The target is a bacterial response regulatory domain, a fold familiar from two-component signalling.

Target sequence: MSAPTILVTDDDEAIREVVQMTLEIIAGWSVLTAASGAEAVEVARAHQPDAVLMDMMMPGMNGLEATAALAADETTRHIPVVLLTAKAQVDDAPGVRGVIAKPFAARELPAQMAELLGWPAP

The binder is a nanobody with this starting sequence: QVQLVESGGGLVQPGGSLRLSCAASGRGFDDYIMNWVRQPPGKGLEWVSGISSKGDLVVYADSVEGRFTIIRDNDKKMVYLQMTSLKTEDTAVYYCAKDKVFPFLLGGAFDSEGQGTQVTVSS

Predicted starting complex, target first:
Amino acid sequence: MSAPTILVTDDDEAIREVVQMTLEIIAGWSVLTAASGAEAVEVARAHQPDAVLMDMMMPGMNGLEATAALAADETTRHIPVVLLTAKAQVDDAPGVRGVIAKPFAARELPAQMAELLGWPAP
Amino acid sequence: QVQLVESGGGLVQPGGSLRLSCAASGRGFDDYIMNWVRQPPGKGLEWVSGISSKGDLVVYADSVEGRFTIIRDNDKKMVYLQMTSLKTEDTAVYYCAKDKVFPFLLGGAFDSEGQGTQVTVSS
């Protein structure tokens, strides 16, 4: 029984670093990172994470576009996506398991993700 | 570069509230993570809270979690620290500081640039 693997996608390196540390330390989860929506699609296909945490607003391919690409590919459509967004109304878009509102507090993030994903509380 | 001026400190009783302000001038404010650090009497600098450059991620020291809120307004080049449920151990000079990373990730060396603002929590 290995810890679940989360793909953390955000174009802000400082956010990726803090979120990775937080999920690894507080939840004991394994973390992969991506700096863009396009990279997230590539990493998800190659590495098959158990979930994706996806920033909404990124240059180029945004979080909804990346989520739609994951949902359209039969090899990744099973992977739940949690969006980080200022707008909660996107939570019923195709491929979105749930949303976490911005601003988000690092300490609360593991529990928020576990609840949305239906995982044991970390 | 970015110059930082803190204000809003004062004398308050335990359980009280204060809002600190940090006004930035110069270029590039939107590129920095902004932090509050504090120096209690006779002690070194202690990190309090940080906020990512666009305001998406906030982080708090364990000692202030649930009581303090960090906010930024990039249009006005302002950072705030809303403090509630203040305790005597919150007494310190408070500084805002800029960085490209969250300073606790690098082992905690802190650099304060402004004069700070004094917060005194006392009955």
């Amino acid at each position: 029984m290995s810890a679940p693997t989360i793909l953390v996608t955000d174009d802000d390196e400082a956010i990726r670093e803090v979120v990775q540390m937080t999920l690894e330390i507080i939840a004991g989860w394994s973390v992969l990172t991506a700096a863009s929506g396009a990279e997230a699609v590539e990493v998800a296909r190659a590495h098959q994470p158990d979930a994706v945490l996806m920033d909404m607003m990124m240059p180029g391919m945004n979080g909804l576009e990346a989520t739609a690409a994951l949902a359209a590919d039969e090899t990744t459509r099973h992977i739940p996506v949690v969006l980080l967004t200022a707008k909660a109304q996107v939570d019923d878009a195709p491929g979105v398991r749930g949303v976490i509102a911005k601003p988000f507090a690092a300490r609360e993030l593991p529990a928020q993700m576990a609840e949305l994903l239906g995982w044991p509380a970390p | 570069q970015v110059q930082l001026v803190e204000s809003g400190g004062g004398l308050v009783q335990p359980g009280g509230s204060l809002r600190l302000s940090c006004a930035a001038s110069g270029r590039g404010f939107d590129d920095y993570i902004m932090n509050w650090v504090r120096q209690p009497p006779g002690k070194g600098l202690e990190w309090v809270s940080g906020i990512s450059s666009k305001g998406d991620l906030v982080v708090y020291a364990d000692s202030v979690e649930g009581r303090f809120t960090i906010i930024r307004d990039n249009d006005k080049k302002m950072v705030y620290l809303q403090m509630t449920s203040l305790k005597t151990e919150d007494t310190a000079v408070y500084y805002c500081a800029k960085d490209k990373v969250f300073p606790f990730l690098l082992g905690g060396a802190f650099d304060s640039e402004g004069q700070g603002t004094q917060v005194t929590v006392s009955s």

The site on the target has two adjoining parts. One is a helix bearing Ala14, Ile15, Glu17, Val18 and Met21, with Asp12 in the loop before it. The other is a loop from Lys102 to Ala105, which enters a helix at Ala106 and Arg107. Together they form a largely nonpolar surface with charges at its margins.

None of these binders has been made or assayed, and all structures and outcomes are computed. Numbering runs sequentially along each chain, without an antibody scheme. Mutated residues always belong to the nanobody, and the residues they contact to the target.

## Mutant 1: positions 55, 56, 57 and 105

The mutations are glycine 55 to leucine, aspartate 56 to isoleucine, leucine 57 to isoleucine and leucine 105 to aspartate. Gly55 grazes Pro103, while Asp56 forms a salt bridge with Lys102 and a backbone hydrogen bond with target Phe104. Leu57 nestles among target Ile15, Val18, Phe104 and Ala106, and Leu105 rests on Met21.

With these applied, binding is presumably much reduced from the starting design's, and no reliable pose emerges. Losing an ion pair and placing a charge beside Met21 may both contribute.

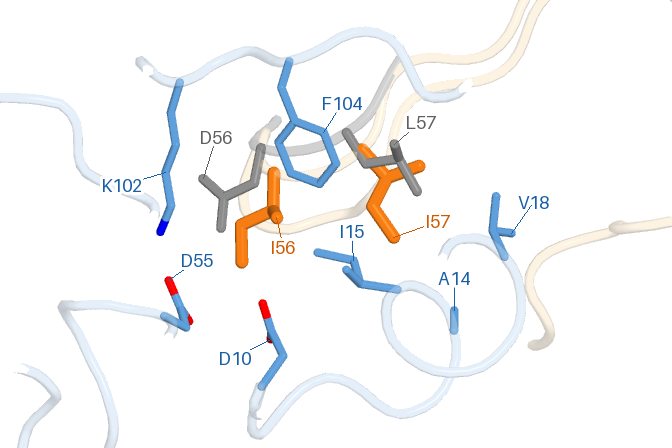
Aspartate 56 and leucine 57 to isoleucine, laid onto the earlier pose near target Ile15 and Lys102, with old side chains gray, new ones orange and target residues blue. These views use one predicted model apiece and draw its polar contacts as dashes; some don't hold up in repeat predictions, and the text doesn't count them.

## Mutant 2: positions 52 and 102

This mutant changes serine 52 to tyrosine and phenylalanine 102 to valine. Ser52 lies against Ile15, and Phe102 covers Ala14 and Val18.

It is predicted to bind far less strongly than the starting design. No dependable complex is found, perhaps because tyrosine crowds the helix while valine falls short of it.

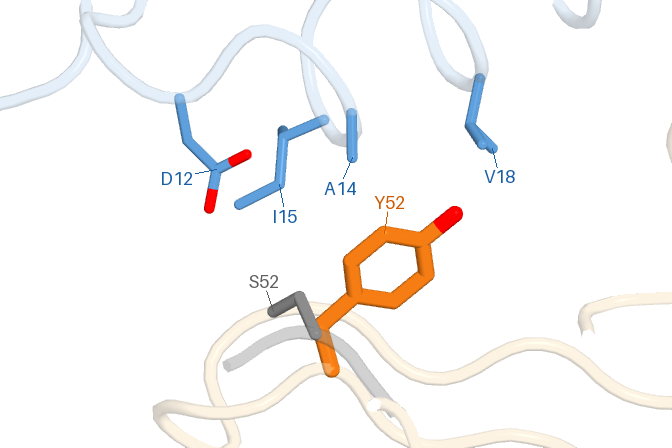
Serine 52 to tyrosine, beside target Ala14 and Ile15.

## Mutant 3: positions 55, 56 and 104

Glycine 55 to leucine and aspartate 56 to arginine alter the residues facing Pro103 and Lys102. Phenylalanine 104 to isoleucine replaces a ring lying on Val18 and Met21.

In the model, this set seems highly unfavorable to binding. The nanobody's placement becomes uncertain, and repulsion between Arg56 and target Lys102 is one plausible cause.

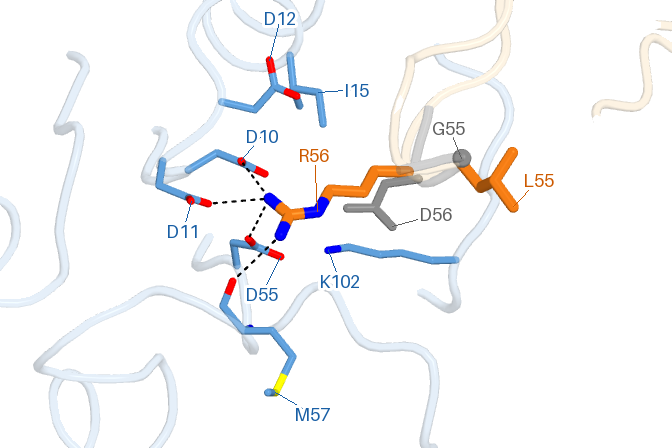
Aspartate 56 to arginine and glycine 55 to leucine, near target Asp55 and Lys102.

## Mutant 4: positions 53, 58 and 101

Next come serine 53 to arginine, valine 58 to leucine and valine 101 to glycine. Ser53 only brushes Asp12, and Val101 has no lasting partner. Val58 touches Ala105, and its backbone hydrogen-bonds to target Phe104 and Ala106.

For this mutant, we'd expect stronger binding than the starting design's, and it becomes the best design so far. Arg53 forms a salt bridge with Asp12, and Leu58 keeps the backbone bonds while shifting its packing to Pro103. Either longer side chain could explain the gain, as could the smaller residue at 101.

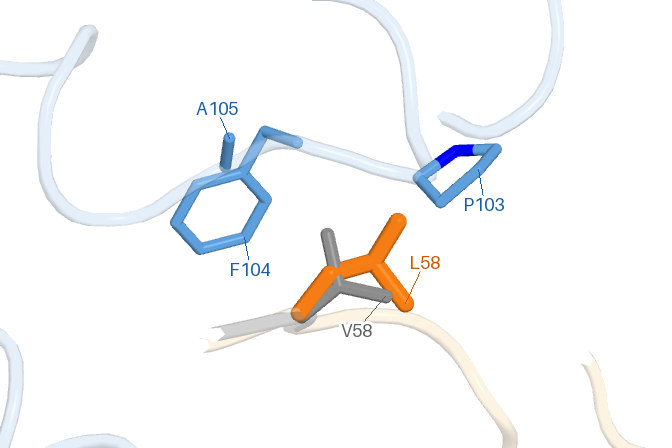
Valine 58 to leucine, alongside target Pro103, Phe104 and Ala105.

## Mutant 5: positions 53, 58 and 104

Arginine 53 to serine and leucine 58 to valine restore the original residues opposite Asp12 and Pro103. Phenylalanine 104 to proline removes an aromatic ring from the target helix.

With all three included, the binder is predicted to fall far behind the best design so far. The Asp12 bridge disappears, Val58 returns to Ala105, Pro104 finds no stable contact, and nanobody Phe102 leaves Ala14. Proline may distort its loop, compounding the other losses.

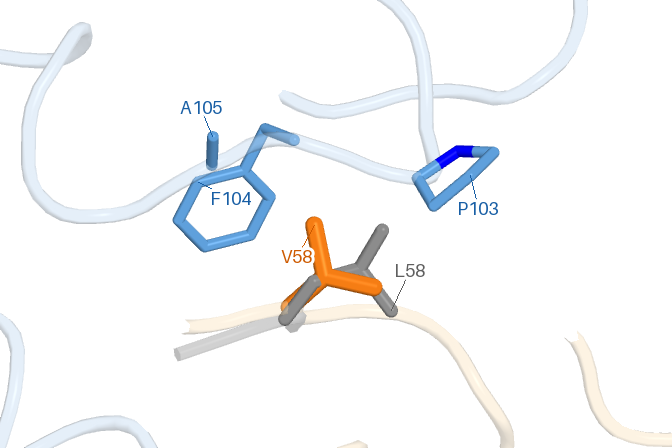
Leucine 58 to valine, beside target Pro103 and Ala105.

## Mutant 6: positions 57 and 102

Leucine 57 to valine shortens the side chain spanning both parts of the site. Phenylalanine 102 to leucine replaces the ring over Ala14 and Val18.

With this pair applied, predicted binding drops sharply, leaving no convincing pose. Both replacements are nonpolar, which suggests that reach and shape matter as well as hydrophobicity.

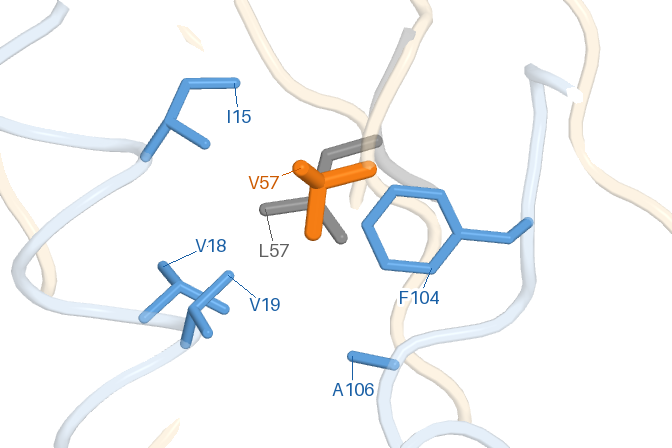
Leucine 57 to valine, among target Ile15, Val18, Phe104 and Ala106.

## Mutant 7: positions 101 and 106

The mutations are glycine 101 to alanine and leucine 106 to arginine. Gly101 skims Ala14, and Leu106 makes no persistent contact.

The mutant is computed to bind more strongly than the best design so far, and both mutations are carried forward. Neither new residue steadily touches the target, so the contacts do not explain the gain.

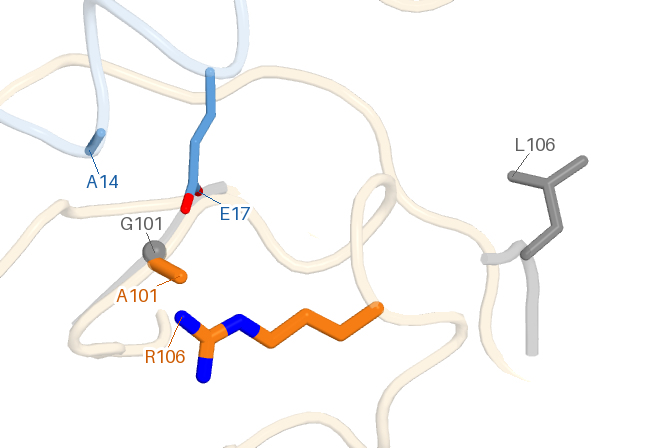
Glycine 101 to alanine and leucine 106 to arginine, with target Ala14 and Glu17.

## Mutant 8: positions 53 and 56

Arginine 53 to tyrosine and aspartate 56 to phenylalanine put aromatic rings in place of the charged partners of Asp12 and Lys102.

Placed in the best design so far, they seem very unfavorable to modelled binding. Tyr53 merely grazes Asp12 and Ala14, while Phe56 retains the backbone bond and still lies against Lys102. Nanobody Ser52 and Leu105 lose their packing with Ile15 and Val18, respectively. The rings apparently cannot make up for two lost salt bridges.

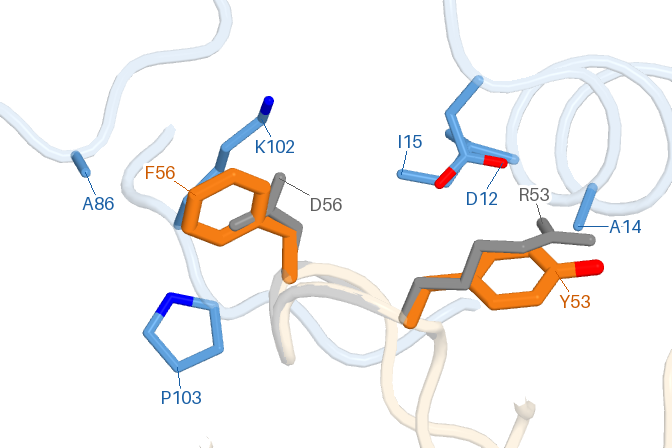
Aspartate 56 to phenylalanine and arginine 53 to tyrosine, near target Lys102 and Asp12.

## Mutant 9: positions 102 and 104

Phenylalanine 102 to leucine and phenylalanine 104 to valine replace both rings along the helix face of Ala14, Val18 and Met21.

We'd expect binding far weaker than that of the best design so far. The mutant has no well-defined pose, probably because the smaller side chains cover too little of this nonpolar face.

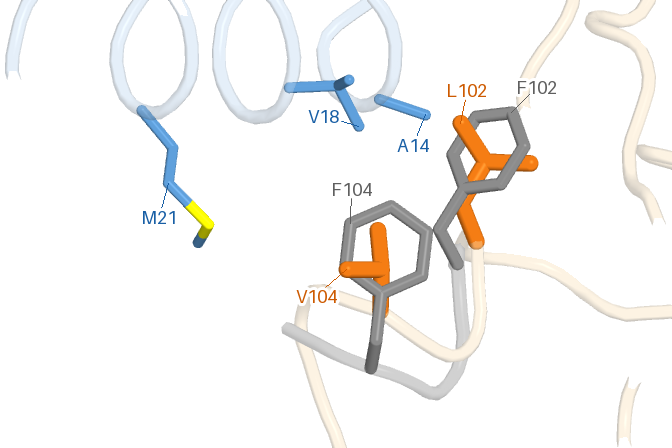
Phenylalanine 102 to leucine and phenylalanine 104 to valine, with target Ala14, Val18 and Met21.

## Mutant 10: positions 55, 56, 58 and 59

This mutant combines glycine 55 to leucine, aspartate 56 to leucine, leucine 58 to valine and valine 59 to methionine. The first three follow the target loop, where Asp56 pairs with Lys102. Val59 lightly touches Val18 and Ala106.

Carrying these four, the binder is expected to underperform the best design so far by a wide margin, and it cannot be placed reliably. Leucine resembles aspartate in size but cannot complement a lysine's charge, and bulk at 55 may strain a turn that suits glycine.

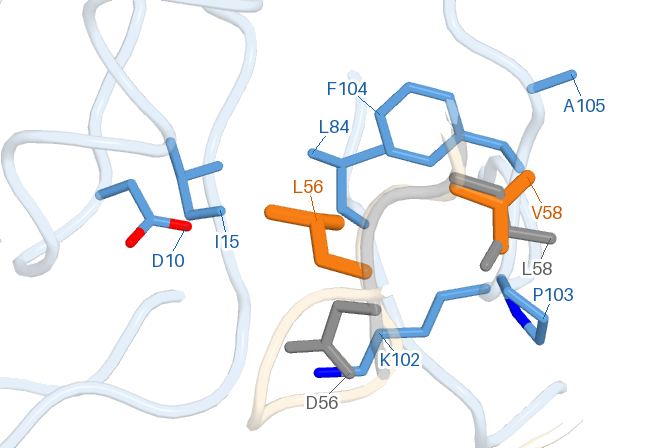
Aspartate 56 to leucine and leucine 58 to valine, along target Lys102 to Ala105.

## Mutant 11: positions 33 and 105

Here the mutations are isoleucine 33 to tryptophan and leucine 105 to methionine. Ile33 meets Ala14, and Leu105 now lies across Glu17, Val18 and Met21.

With both applied, binding is presumably reduced. Trp33 reaches Ala14, Ile15 and Val18, but Met105 has no steady hold. The loss at 105 may outweigh the added packing, or the indole may itself fit awkwardly.

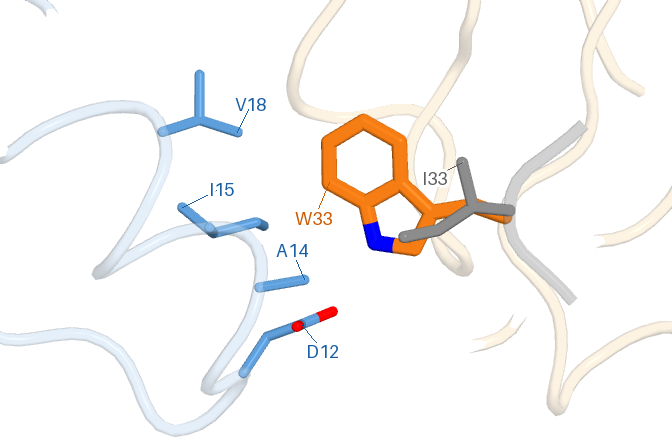
Isoleucine 33 to tryptophan, near target Ala14, Ile15 and Val18.

## Mutant 12: positions 33, 34, 101 and 111

Isoleucine 33 to valine accompanies methionine 34 to isoleucine, alanine 101 to glycine and aspartate 111 to threonine. Of the old residues, only Ile33 consistently touches the target, at Ala14.

The mutant is predicted to bind more strongly than the best design so far and takes its place. Val33 and Gly101 just brush Ala14, Ile34 and Thr111 have no regular partners, and nanobody Phe104 loses its packing with Val18. These contacts leave the improvement unexplained, though altered support for the binding loops is a possibility.

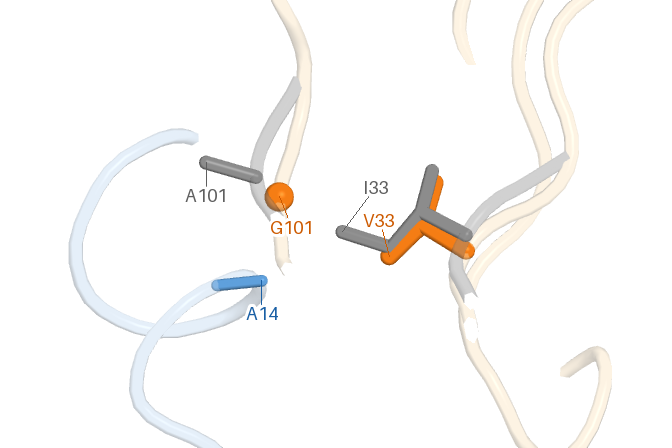
Isoleucine 33 to valine and alanine 101 to glycine, near target Ala14.

## Mutant 13: positions 52, 53, 57 and 102

Serine 52 to aspartate and arginine 53 to lysine change the partners of Ile15 and Asp12. Leucine 57 to proline and phenylalanine 102 to valine change two side chains that share Val18.

Together they seem strongly unfavorable to computed binding, and no trustworthy pose results. Likely liabilities include a carboxylate against nonpolar Ile15, reduced hydrophobic cover, and a proline between the residues that bond to the target's backbone.

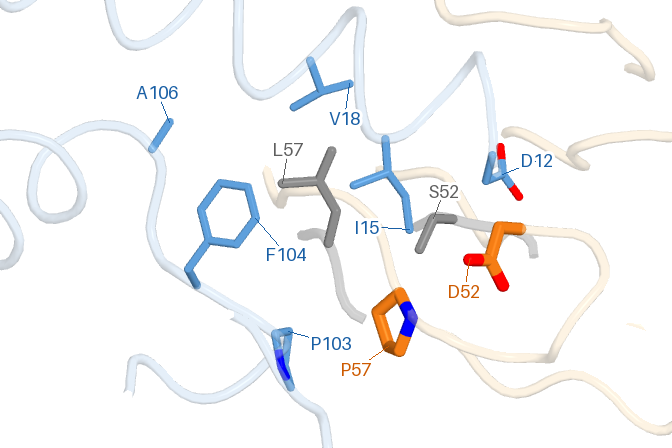
Leucine 57 to proline and serine 52 to aspartate, near target Ile15, Val18 and Phe104.

## Mutant 14: positions 53, 57 and 104

The mutations are arginine 53 to tyrosine, leucine 57 to tryptophan and phenylalanine 104 to leucine. The old residues respectively pair with Asp12, sit between the target's helix and loop, and rest on Met21.

We'd expect much weaker binding than for the best design so far. The pose is unresolved, but tyrosine cannot keep the salt bridge, and tryptophan is plausibly too large for leucine's place.

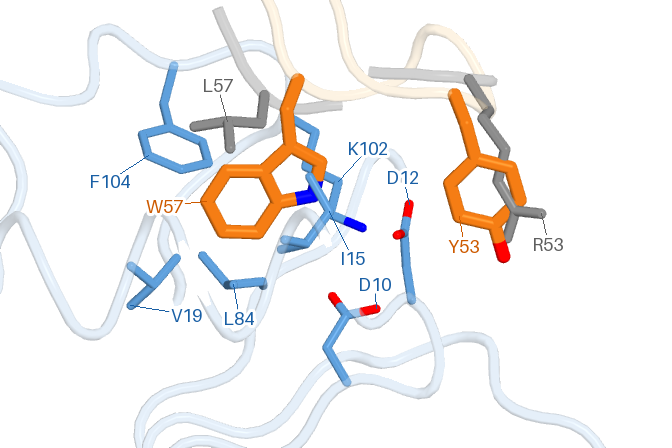
Leucine 57 to tryptophan and arginine 53 to tyrosine, with target Asp12, Ile15 and Phe104.

## Mutant 15: positions 53, 58 and 101

Arginine 53 to serine, leucine 58 to valine and glycine 101 to valine bring back starting residues at positions touching Asp12, Pro103 and Ala14, respectively.

With these included, the binder is predicted to trail far behind the best design so far. Ser53 hydrogen-bonds to Asp12, Val58 shifts to Ala105, and Val101 skims Ala14 and Glu17. Nanobody Val59 and Phe104 lose their packing with Ala106 and Met21. A neutral hydrogen bond is probably a poor substitute for the salt bridge.

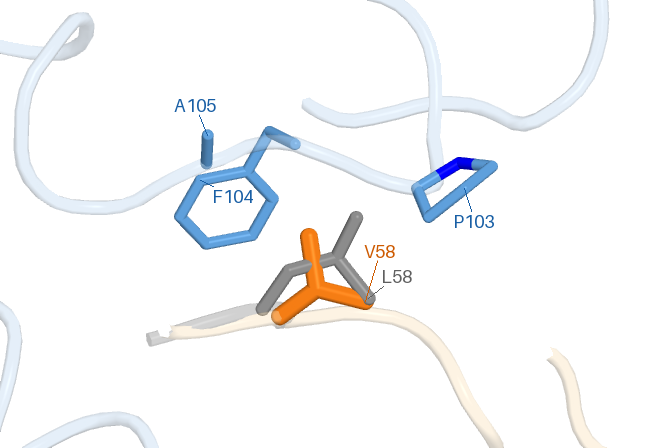
Leucine 58 to valine, opposite target Pro103, Phe104 and Ala105.

## Mutant 16: positions 58 and 101

Leucine 58 to valine again shortens the side chain on Pro103, while glycine 101 to leucine adds bulk beside Ala14.

With these applied, binding is presumably reduced. Leu101 gains packing with Glu13, Ala14 and Glu17, but Val58 trades Pro103 for Ala105, and nanobody Val59 loses Ala106. The setback is smaller than in mutant 15, consistent with a benefit from keeping Arg53, although position 101 also differs.

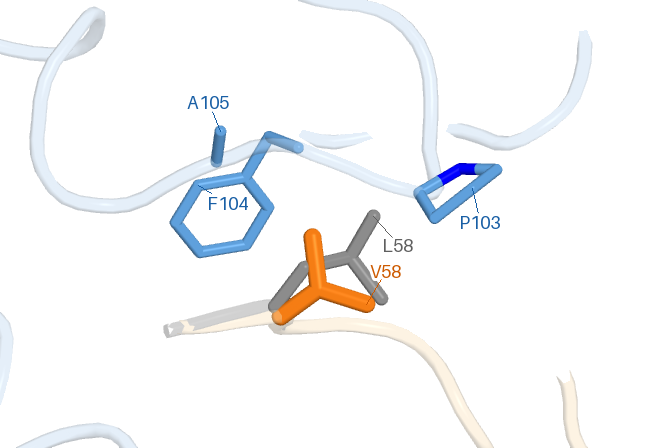
Leucine 58 to valine, next to target Pro103 and Ala105.

## What the target asks of a binder

The best design overall is mutant 12, predicted to bind far better than the starting nanobody, with a confidently modelled interface. It differs from the start by Val33, Ile34, Arg53, Leu58, Gly101, Arg106 and Thr111.

Final sequence: QVQLVESGGGLVQPGGSLRLSCAASGRGFDDYVINWVRQPPGKGLEWVSGISRKGDLLVYADSVEGRFTIIRDNDKKMVYLQMTSLKTEDTAVYYCAKDKGFPFLRGGAFTSEGQGTQVTVSS

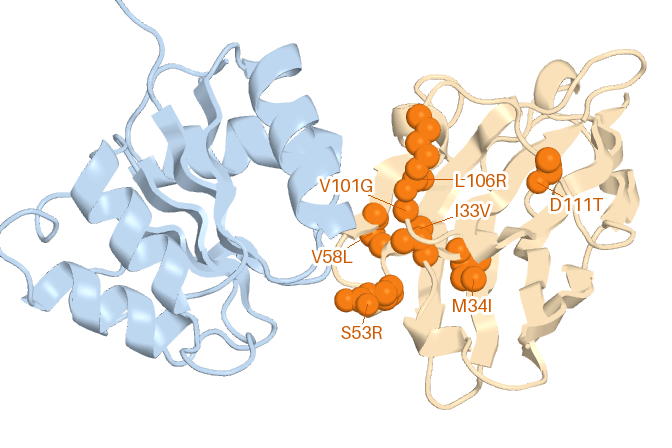
The final complex, with the target pale blue, the nanobody pale orange and side chains that differ from the start as orange spheres.

Every mutant carries several mutations, so preferences at single positions are inferences. The predictions favor a closely fitted nonpolar center, with nanobody Leu57 between the target's helix and loop, a small Ser52 against Ile15, and nanobody Phe102, Phe104 and Leu105 covering the helix from Ala14 to Met21. Beside this center, nanobody positions 56 and 58 pair with the target's backbone, and leucine at 58 reaches Pro103.

At the rim, the predictions favor complementary charges: nanobody Arg53 for Asp12, Asp56 for Lys102 and Asp62 for Arg107. They lean toward modest side chains at nanobody positions 33 and 101, where bulky ones add contacts in designs that nonetheless fare worse. They disfavor combinations that remove the charges at 53 or 56, enlarge Ser52 or Gly55, reshape Leu57, replace Leu105 or shrink either phenylalanine on the helix.